# Antibody variants against a Rhizobium FluMu domain protein

The target was the Mu-like prophage FluMu N-terminal domain-containing protein from Rhizobium.

Target sequence: MAKAPTSSTEKTRRVPKIVVSAPGGPRRRAGYGFGPAETSFTEEQLGEAGETLIEAWRADPLLKVDVRIDEESEQETGNNDSQ

Starting antibody Fv, numbered sequentially along each chain: VH: QVQLQQSGPRLVRPSQTLSLTCAISGDSIEASFIYWSWIRQSPSRGLEWLGRTYYKSSWYNKYAVSVESRITVNPDTSRNQFTLQLNSVTPEDTALYYCARTGFIMTPSSESEYWGQGTLVTVSS VL: QSALTQPASVSGSPGQSITISCTGTSSEFGDNRYLHWYQQHPDKAPKVLLYEANKRISGVSSRFSGSKSGNTASLTISGLQAEDQADYHCQSSSLTKSTVFGGGTKLTVL

A model of the two together, with the target as the first chain:
Amino acid sequence: MAKAPTSSTEKTRRVPKIVVSAPGGPRRRAGYGFGPAETSFTEEQLGEAGETLIEAWRADPLLKVDVRIDEESEQETGNNDSQ
Amino acid sequence: QVQLQQSGPRLVRPSQTLSLTCAISGDSIEASFIYWSWIRQSPSRGLEWLGRTYYKSSWYNKYAVSVESRITVNPDTSRNQFTLQLNSVTPEDTALYYCARTGFIMTPSSESEYWGQGTLVTVSS
Amino acid sequence: QSALTQPASVSGSPGQSITISCTGTSSEFGDNRYLHWYQQHPDKAPKVLLYEANKRISGVSSRFSGSKSGNTASLTISGLQAEDQADYHCQSSSLTKSTVFGGGTKLTVL
Repeated sequence: MAKAPTSSTEKTRRVPKIVVSAPGGPRRRAGYGFGPAETSFTEEQLGEAGETLIEAWRADPLLKVDVRIDEESEQETGNNDSQ
Repeated sequence: QVQLQQSGPRLVRPSQTLSLTCAISGDSIEASFIYWSWIRQSPSRGLEWLGRTYYKSSWYNKYAVSVESRITVNPDTSRNQFTLQLNSVTPEDTALYYCARTGFIMTPSSESEYWGQGTLVTVSS
Repeated sequence: QSALTQPASVSGSPGQSITISCTGTSSEFGDNRYLHWYQQHPDKAPKVLLYEANKRISGVSSRFSGSKSGNTASLTISGLQAEDQADYHCQSSSLTKSTVFGGGTKLTVL
């Protein structure tokens, strides 16, 4: 992931995230618990198992999995683990 | 906006190595949750997925079984490009070759998938 | 690896509906496989039309619809128009396994 994609006047970066929710209520899959509110993950947070985790979550019909690209300032640290 | 610009020779002799380059602008080759792929198309075989690479701390490759003994996809982060290398070509490798950027998860946005302009490669003596 | 099976050609008149089938093995249509449809006009790269069997890319007309049952997917084009004349390809994609395309279908609008 590029660290500083912008020039000197305004510094923002694109932060791709996987978002997962369970619209029907609490649902656990692959060691993670989800609810109706979205939980987001960066690539770093998913670690080496990223493809496998995404695959397991997408296979569950009670989970919604999507990609969101956030634009964040250089001082902003997006952490989408908190619920 | 993302653009993929292809380059490489259009004529390759049998038994040689076909080498094509896909240069990326508007995105980083290290972008998260993105595959960088090669696909080819011929009248006899239609579209054929050849392989892809993606970055997560290191590079991970997957190749189609039909070419896996002959193919390499090489990322080059310093030039923001990736190459296709196909060894020991025969006339059956004559095709229109495309590079593509695809997301791990397809979304309704047209930004989730981009294709290069295509390079017609003829394998002939 | 074999291609998914599609008819080589299909034709229809303006205003009619046509359906293009795509059939594969259980492993090509099984768990963690996602079926997409591409439209390709002459001398152009393919473009995704439908993804995950029946979802439309933004801007794609509702005349295009899709379905999947068992090991067969279908693309239906209603209200056929001249600009629909193109090649149509199905694809089975996977995060962890190889991607496979169908053989392609040439649609002729009479």

All the structures and shifts in binding described here came from computation, and none was measured.

1. We begin in CDR-L3 with light S94R, at a serine that only grazed target E55. The change was computed to be neutral, so the starting design remained the current lead. The arginine formed a salt bridge with E55, the light L95 backbone hydrogen-bonded to that same glutamate, and light R33 bonded to the backbone of target P61 and L63. However, light N32 came off E55 and light E52 lost its salt bridge to target R58, so gains and losses may have cancelled.

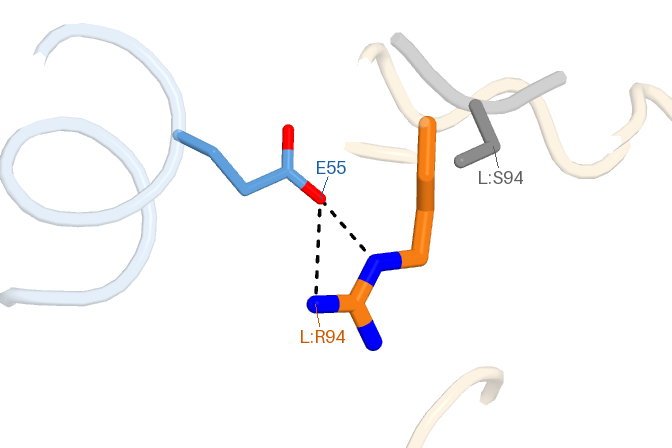
Light S94R beside target E55, with the old side chain in gray, the new one in orange and the target in blue. Only one of the repeated predictions is pictured each time, with dashes for its possible hydrogen bonds; the discussion ignores those that don't recur across predictions.

2. Heavy Y35D, in CDR-H1, replaced a tyrosine that hydrogen-bonded to target E51. The calculation strongly disfavored it. The mutant could not be placed reliably on the target, but a short, negative aspartate was probably a poor substitute for a long hydrogen-bond donor facing a glutamate.

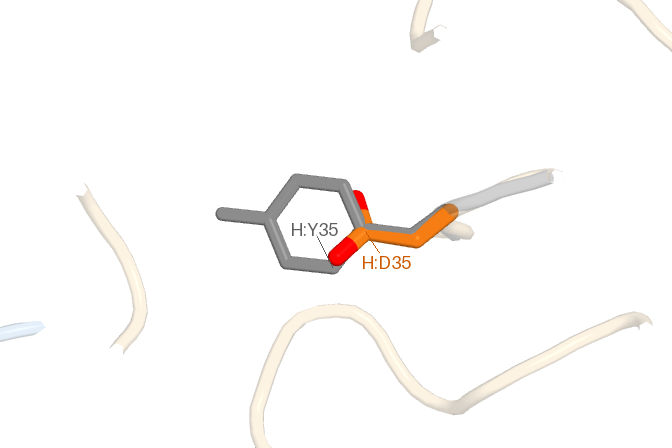
Heavy Y35D, with the old binder superimposed on the new pose.

3. Light Y34W enlarged a CDR-L1 ring that rested against target R58. The modelled interface was about as good as before, and the tyrosine stayed. Tryptophan lay against both R58 and target E55, light L95 and T96 gained contact with target E51, and the L95 backbone bonded to E55. Extra contact alone was apparently not enough.

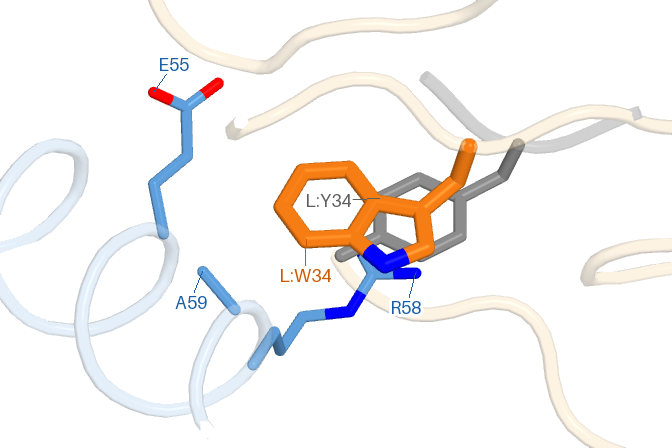
Light Y34W with target E55, R58 and A59.

4. In CDR-L3, light T96Y replaced a threonine that sat against target E55 and hydrogen-bonded to it. This change was expected to hurt. The tyrosine touched target E51 and E55 but lacked the hydrogen bond. Although light N32 picked up a bond to E55, the threonine's compact, well-placed hydroxyl seemed to be worth more.

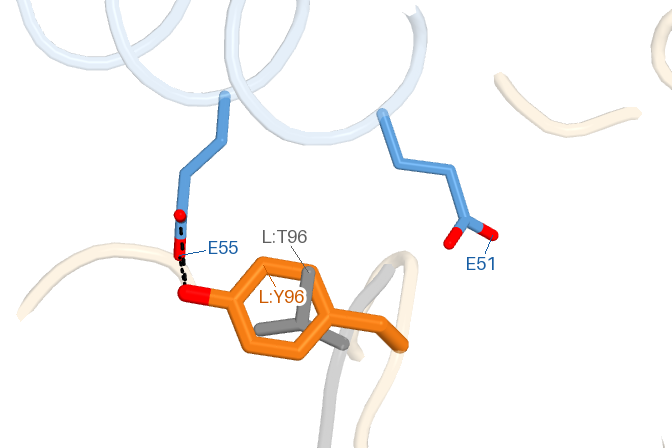
Light T96Y with target E51 and E55.

5. Heavy I105V trimmed one carbon from a CDR-H3 isoleucine that nestled against target I54 and R58. The modelled interface deteriorated sharply. No dependable binding geometry emerged. So large an effect from so small a change suggested that the isoleucine's full reach mattered for nonpolar packing against the target helix.

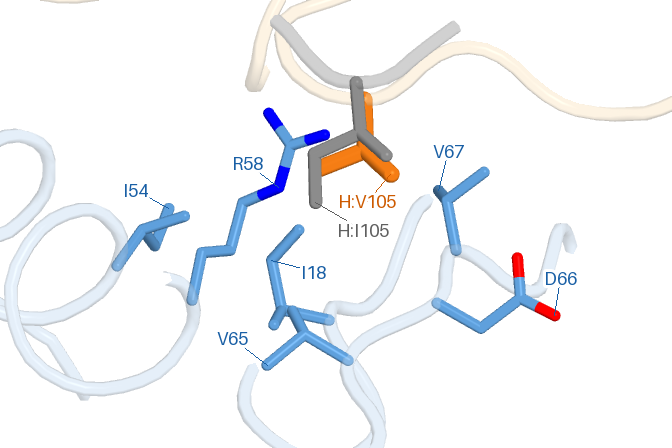
Heavy I105V among target I18, I54, R58, V65, D66 and V67.

6. Over in CDR-H2, heavy Y54L removed a tyrosine that both leaned on target E51 and hydrogen-bonded to it. The calculation showed no real preference, and the current lead was kept. Leucine hardly reached E51, light T96 gained contact with that glutamate, and heavy K56 stopped packing against target G47. The tyrosine's ring and hydroxyl therefore looked dispensable.

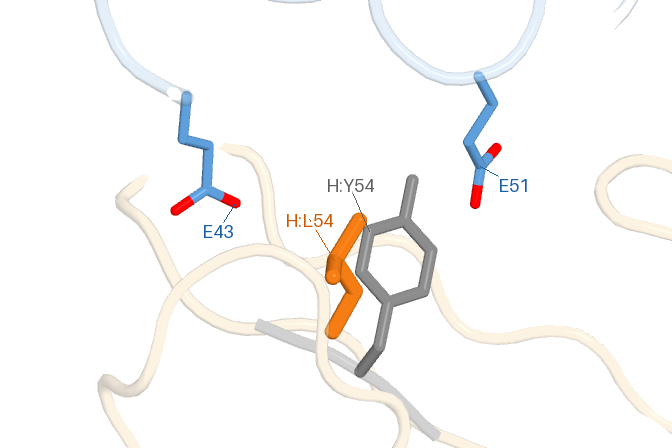
Heavy Y54L with target E43 and E51.

7. Heavy S32H changed a CDR-H1 serine that touched target P16 and E43, with a hydrogen bond to the latter. It was expected neither to help nor to hurt, and was not carried forward. Histidine kept the bond and the contact with E43 while giving up P16, so it probably did much the same job as serine.

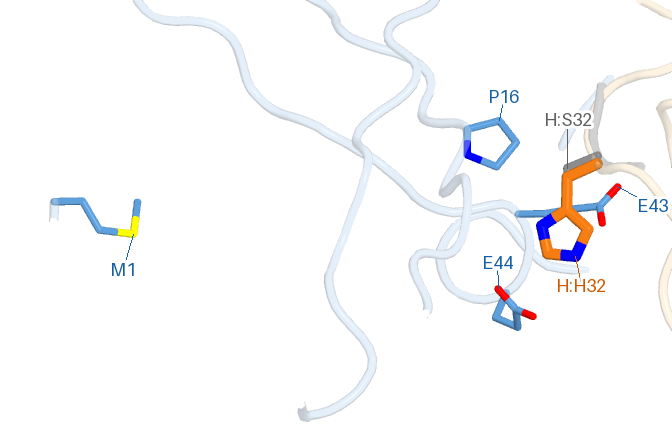
Heavy S32H with target M1, P16, E43 and E44.

8. Heavy I105Y put an aromatic ring in place of the isoleucine lying against target I54 and R58. It was computed to be highly unfavorable. The model settled on no convincing complex, perhaps because a long, flat side chain with a polar tip could not fit where the branched aliphatic one had.

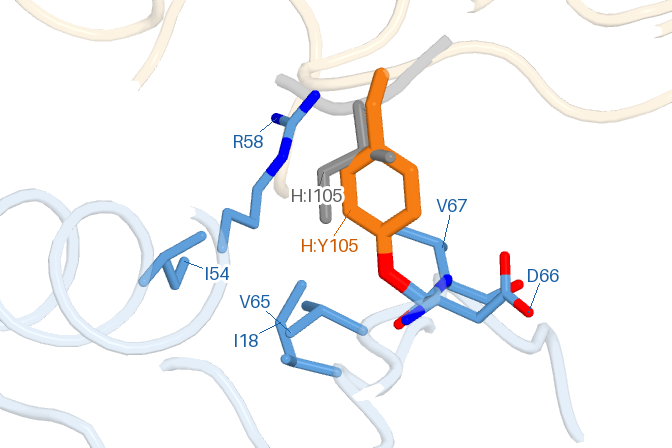
Heavy I105Y among target I18, I54, R58 and V65 to V67.

9. In CDR-L2, light E52Y replaced a glutamate that formed a salt bridge with target R58. The change was expected to hurt badly, and the binder's placement became uncertain. Lost charge attraction was one plausible cause. Recall, though, that light S94R had broken this bridge at no net cost, so the bulk of the ring may also have mattered.

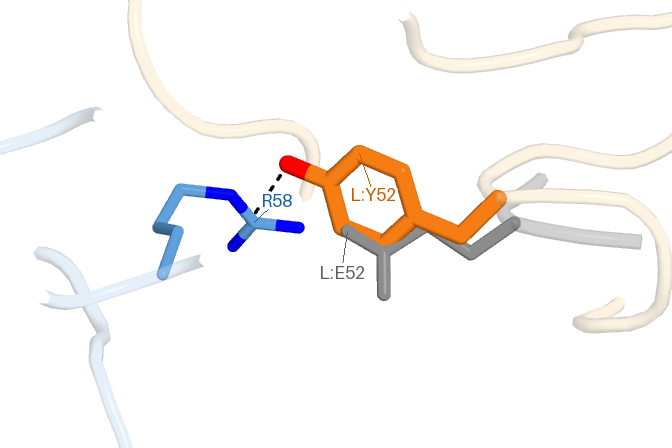
Light E52Y with target R58.

10. Heavy S32R brought a positive charge to the serine position that contacted target P16 and hydrogen-bonded to target E43. The calculation disfavored it. Yet the arginine touched both residues and made a salt bridge with E43, so the contacts did not explain the result. Confining such a long, flexible side chain may have carried a cost.

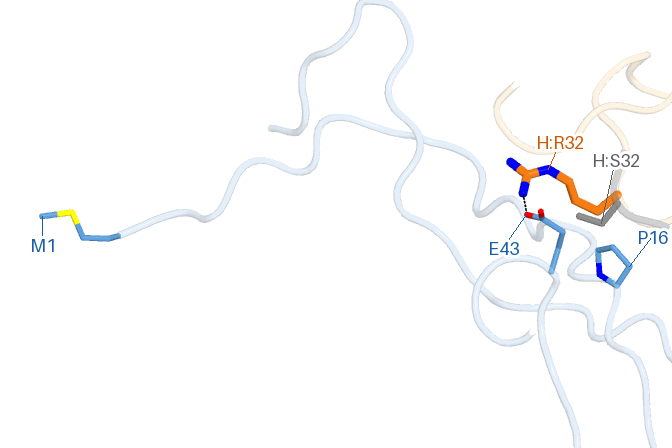
Heavy S32R with target M1, P16 and E43.

11. Heavy S32Y exchanged that same serine, next to target P16 and E43, for a large aromatic residue. The modelled interface deteriorated, and no trustworthy arrangement was found. With histidine tolerated and both arginine and tyrosine disfavored, the site appeared to have limited room for long side chains.

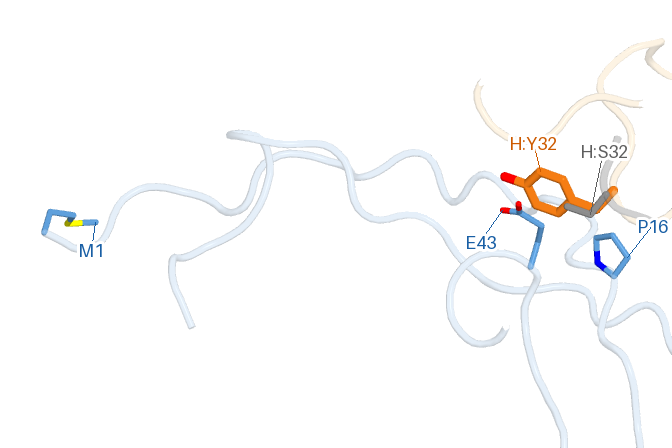
Heavy S32Y with target M1, P16 and E43.

12. Heavy F104P replaced a CDR-H3 phenylalanine that lay against target E51. This mutant was strongly disfavored by the calculation. Its position on the target was too uncertain for contacts to be read. Proline removed the ring and also restricted the backbone, which may have displaced the sensitive heavy I105 next door.

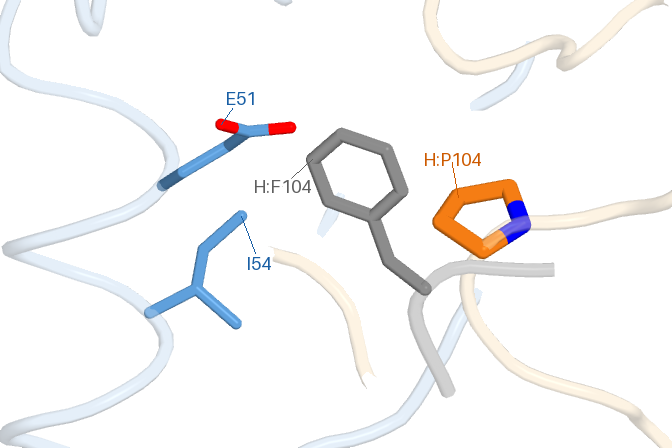
Heavy F104P with target E51 and I54.

13. Heavy I105W placed the largest side chain where isoleucine had met target I54 and R58. It was computed to be unfavorable, again without a well-defined complex. The penalty was milder than for valine or tyrosine, so size alone could not account for the pattern. The particular shape of isoleucine seemed to count.

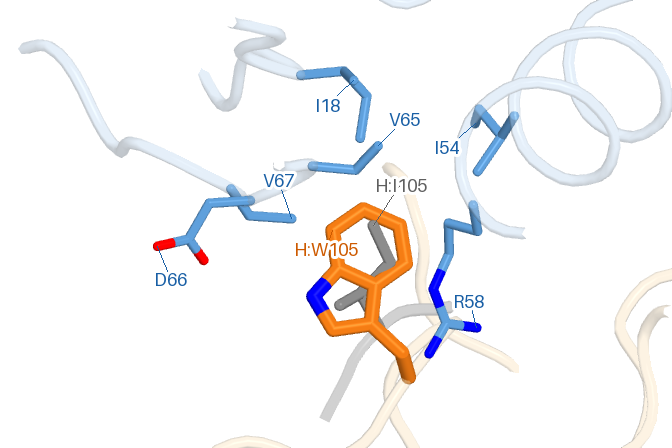
Heavy I105W among target I18, I54, R58 and V65 to V67.

14. Heavy Y54R swapped the CDR-H2 tyrosine that touched and hydrogen-bonded to target E51 for a basic residue. The modelled interface improved, and this mutant became the current lead. The arginine formed salt bridges with target E43 and E51, and heavy K56 also paired with E51. Meanwhile, heavy R52 lost its bridge to E51 and heavy I105 lost contact with target I54. Since leucine had been neutral here, the gain likely came from a positive charge reaching between the glutamates.

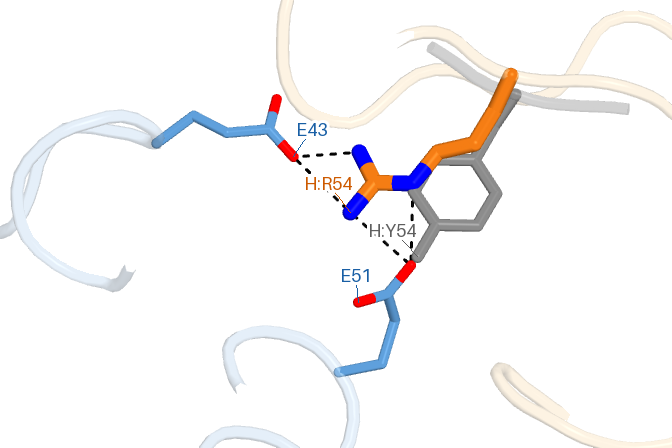
Heavy Y54R with target E43 and E51.

15. Light T96Y was then tried with heavy R54 in place, again replacing the threonine that contacted and hydrogen-bonded to target E55. The calculation disfavored it relative to the current lead. As before, tyrosine lay against target E51 and E55 without the hydrogen bond, and this time heavy K56 lost its salt bridge to E51. The same outcome in both backgrounds strengthened the case for a small hydroxyl-bearing residue.

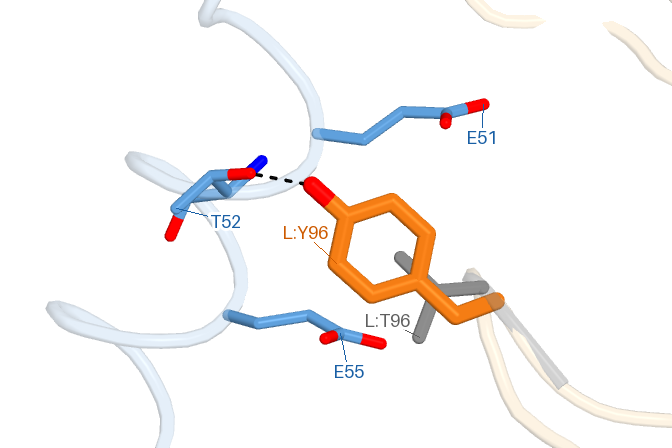
Light T96Y with target E51, T52 and E55.

16. Heavy Y60R changed a CDR-H2 tyrosine that had no consistent contact with the target. It was computed to be favorable and joined heavy Y54R in the current lead. The arginine reached target E48 to form a salt bridge, and light T96 gained contact with target E51. A long, positive side chain probably let the loop engage more of this acidic surface.

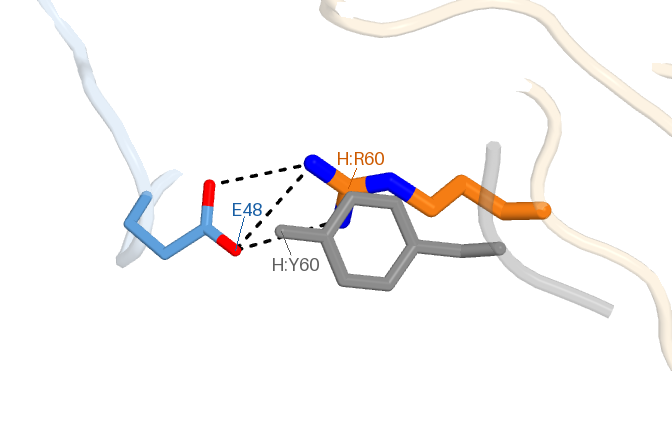
Heavy Y60R with target E48.

17. Light Y34S shrank the CDR-L1 tyrosine that rested on target R58. The change was expected to help and was added to the current lead. Serine hydrogen-bonded to R58, as did the heavy F104 backbone. Heavy K56 gained packing against target E51 and light N32 against target A59, while heavy F33 lost its packing with target T42 and light T96 with target E55. Given that tryptophan had been neutral in the starting background, removing the ring may have freed R58 to find polar partners.

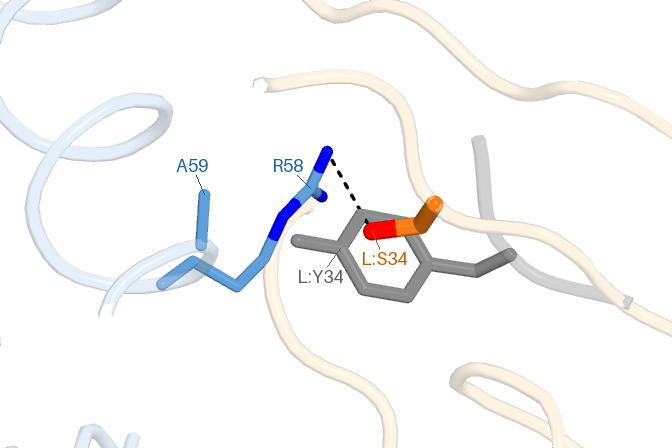
Light Y34S with target R58 and A59.

The best design overall carried heavy Y54R, heavy Y60R and light Y34S. The calculation favored it over the start by a wide margin, and its interface was predicted with confidence.

Final sequence: VH: QVQLQQSGPRLVRPSQTLSLTCAISGDSIEASFIYWSWIRQSPSRGLEWLGRTRYKSSWRNKYAVSVESRITVNPDTSRNQFTLQLNSVTPEDTALYYCARTGFIMTPSSESEYWGQGTLVTVSS VL: QSALTQPASVSGSPGQSITISCTGTSSEFGDNRSLHWYQQHPDKAPKVLLYEANKRISGVSSRFSGSKSGNTASLTISGLQAEDQADYHCQSSSLTKSTVFGGGTKLTVL

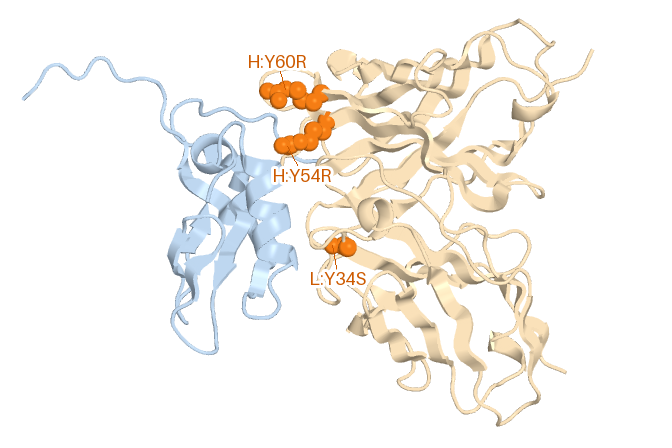
The whole final complex, with the target in pale blue, the binder in pale orange and the side chains that differ from the start as orange spheres.

So what did this target want from a binder? First, the predictions favored long, positive side chains in CDR-H2, where heavy R54, K56 and R60 faced the acidic patch of target E43, E48 and E51. Placement mattered, because arginine was neutral at light 94 and unfavorable at heavy 32 despite forming salt bridges.

Second, they favored closely fitted hydrophobic residues. In the final model, heavy F33 lay against target P16, K17, I18, E43, L46 and I54, and light L95 ran along the helix from target E51 to R58, although neither was varied. Heavy F104 covered target E51 and I54, while heavy I105 met target R58 and the strand from V65 to V67.

Third, they favored small hydrogen-bonding side chains, with heavy S32 bonding to target E43, light S34 to target R58, and light S94 and T96 to target E55. The changes to avoid, by these calculations, were valine or aromatics at heavy 105, proline at heavy 104, aspartate at heavy 35, long side chains at heavy 32, and tyrosine at light 52 or 96.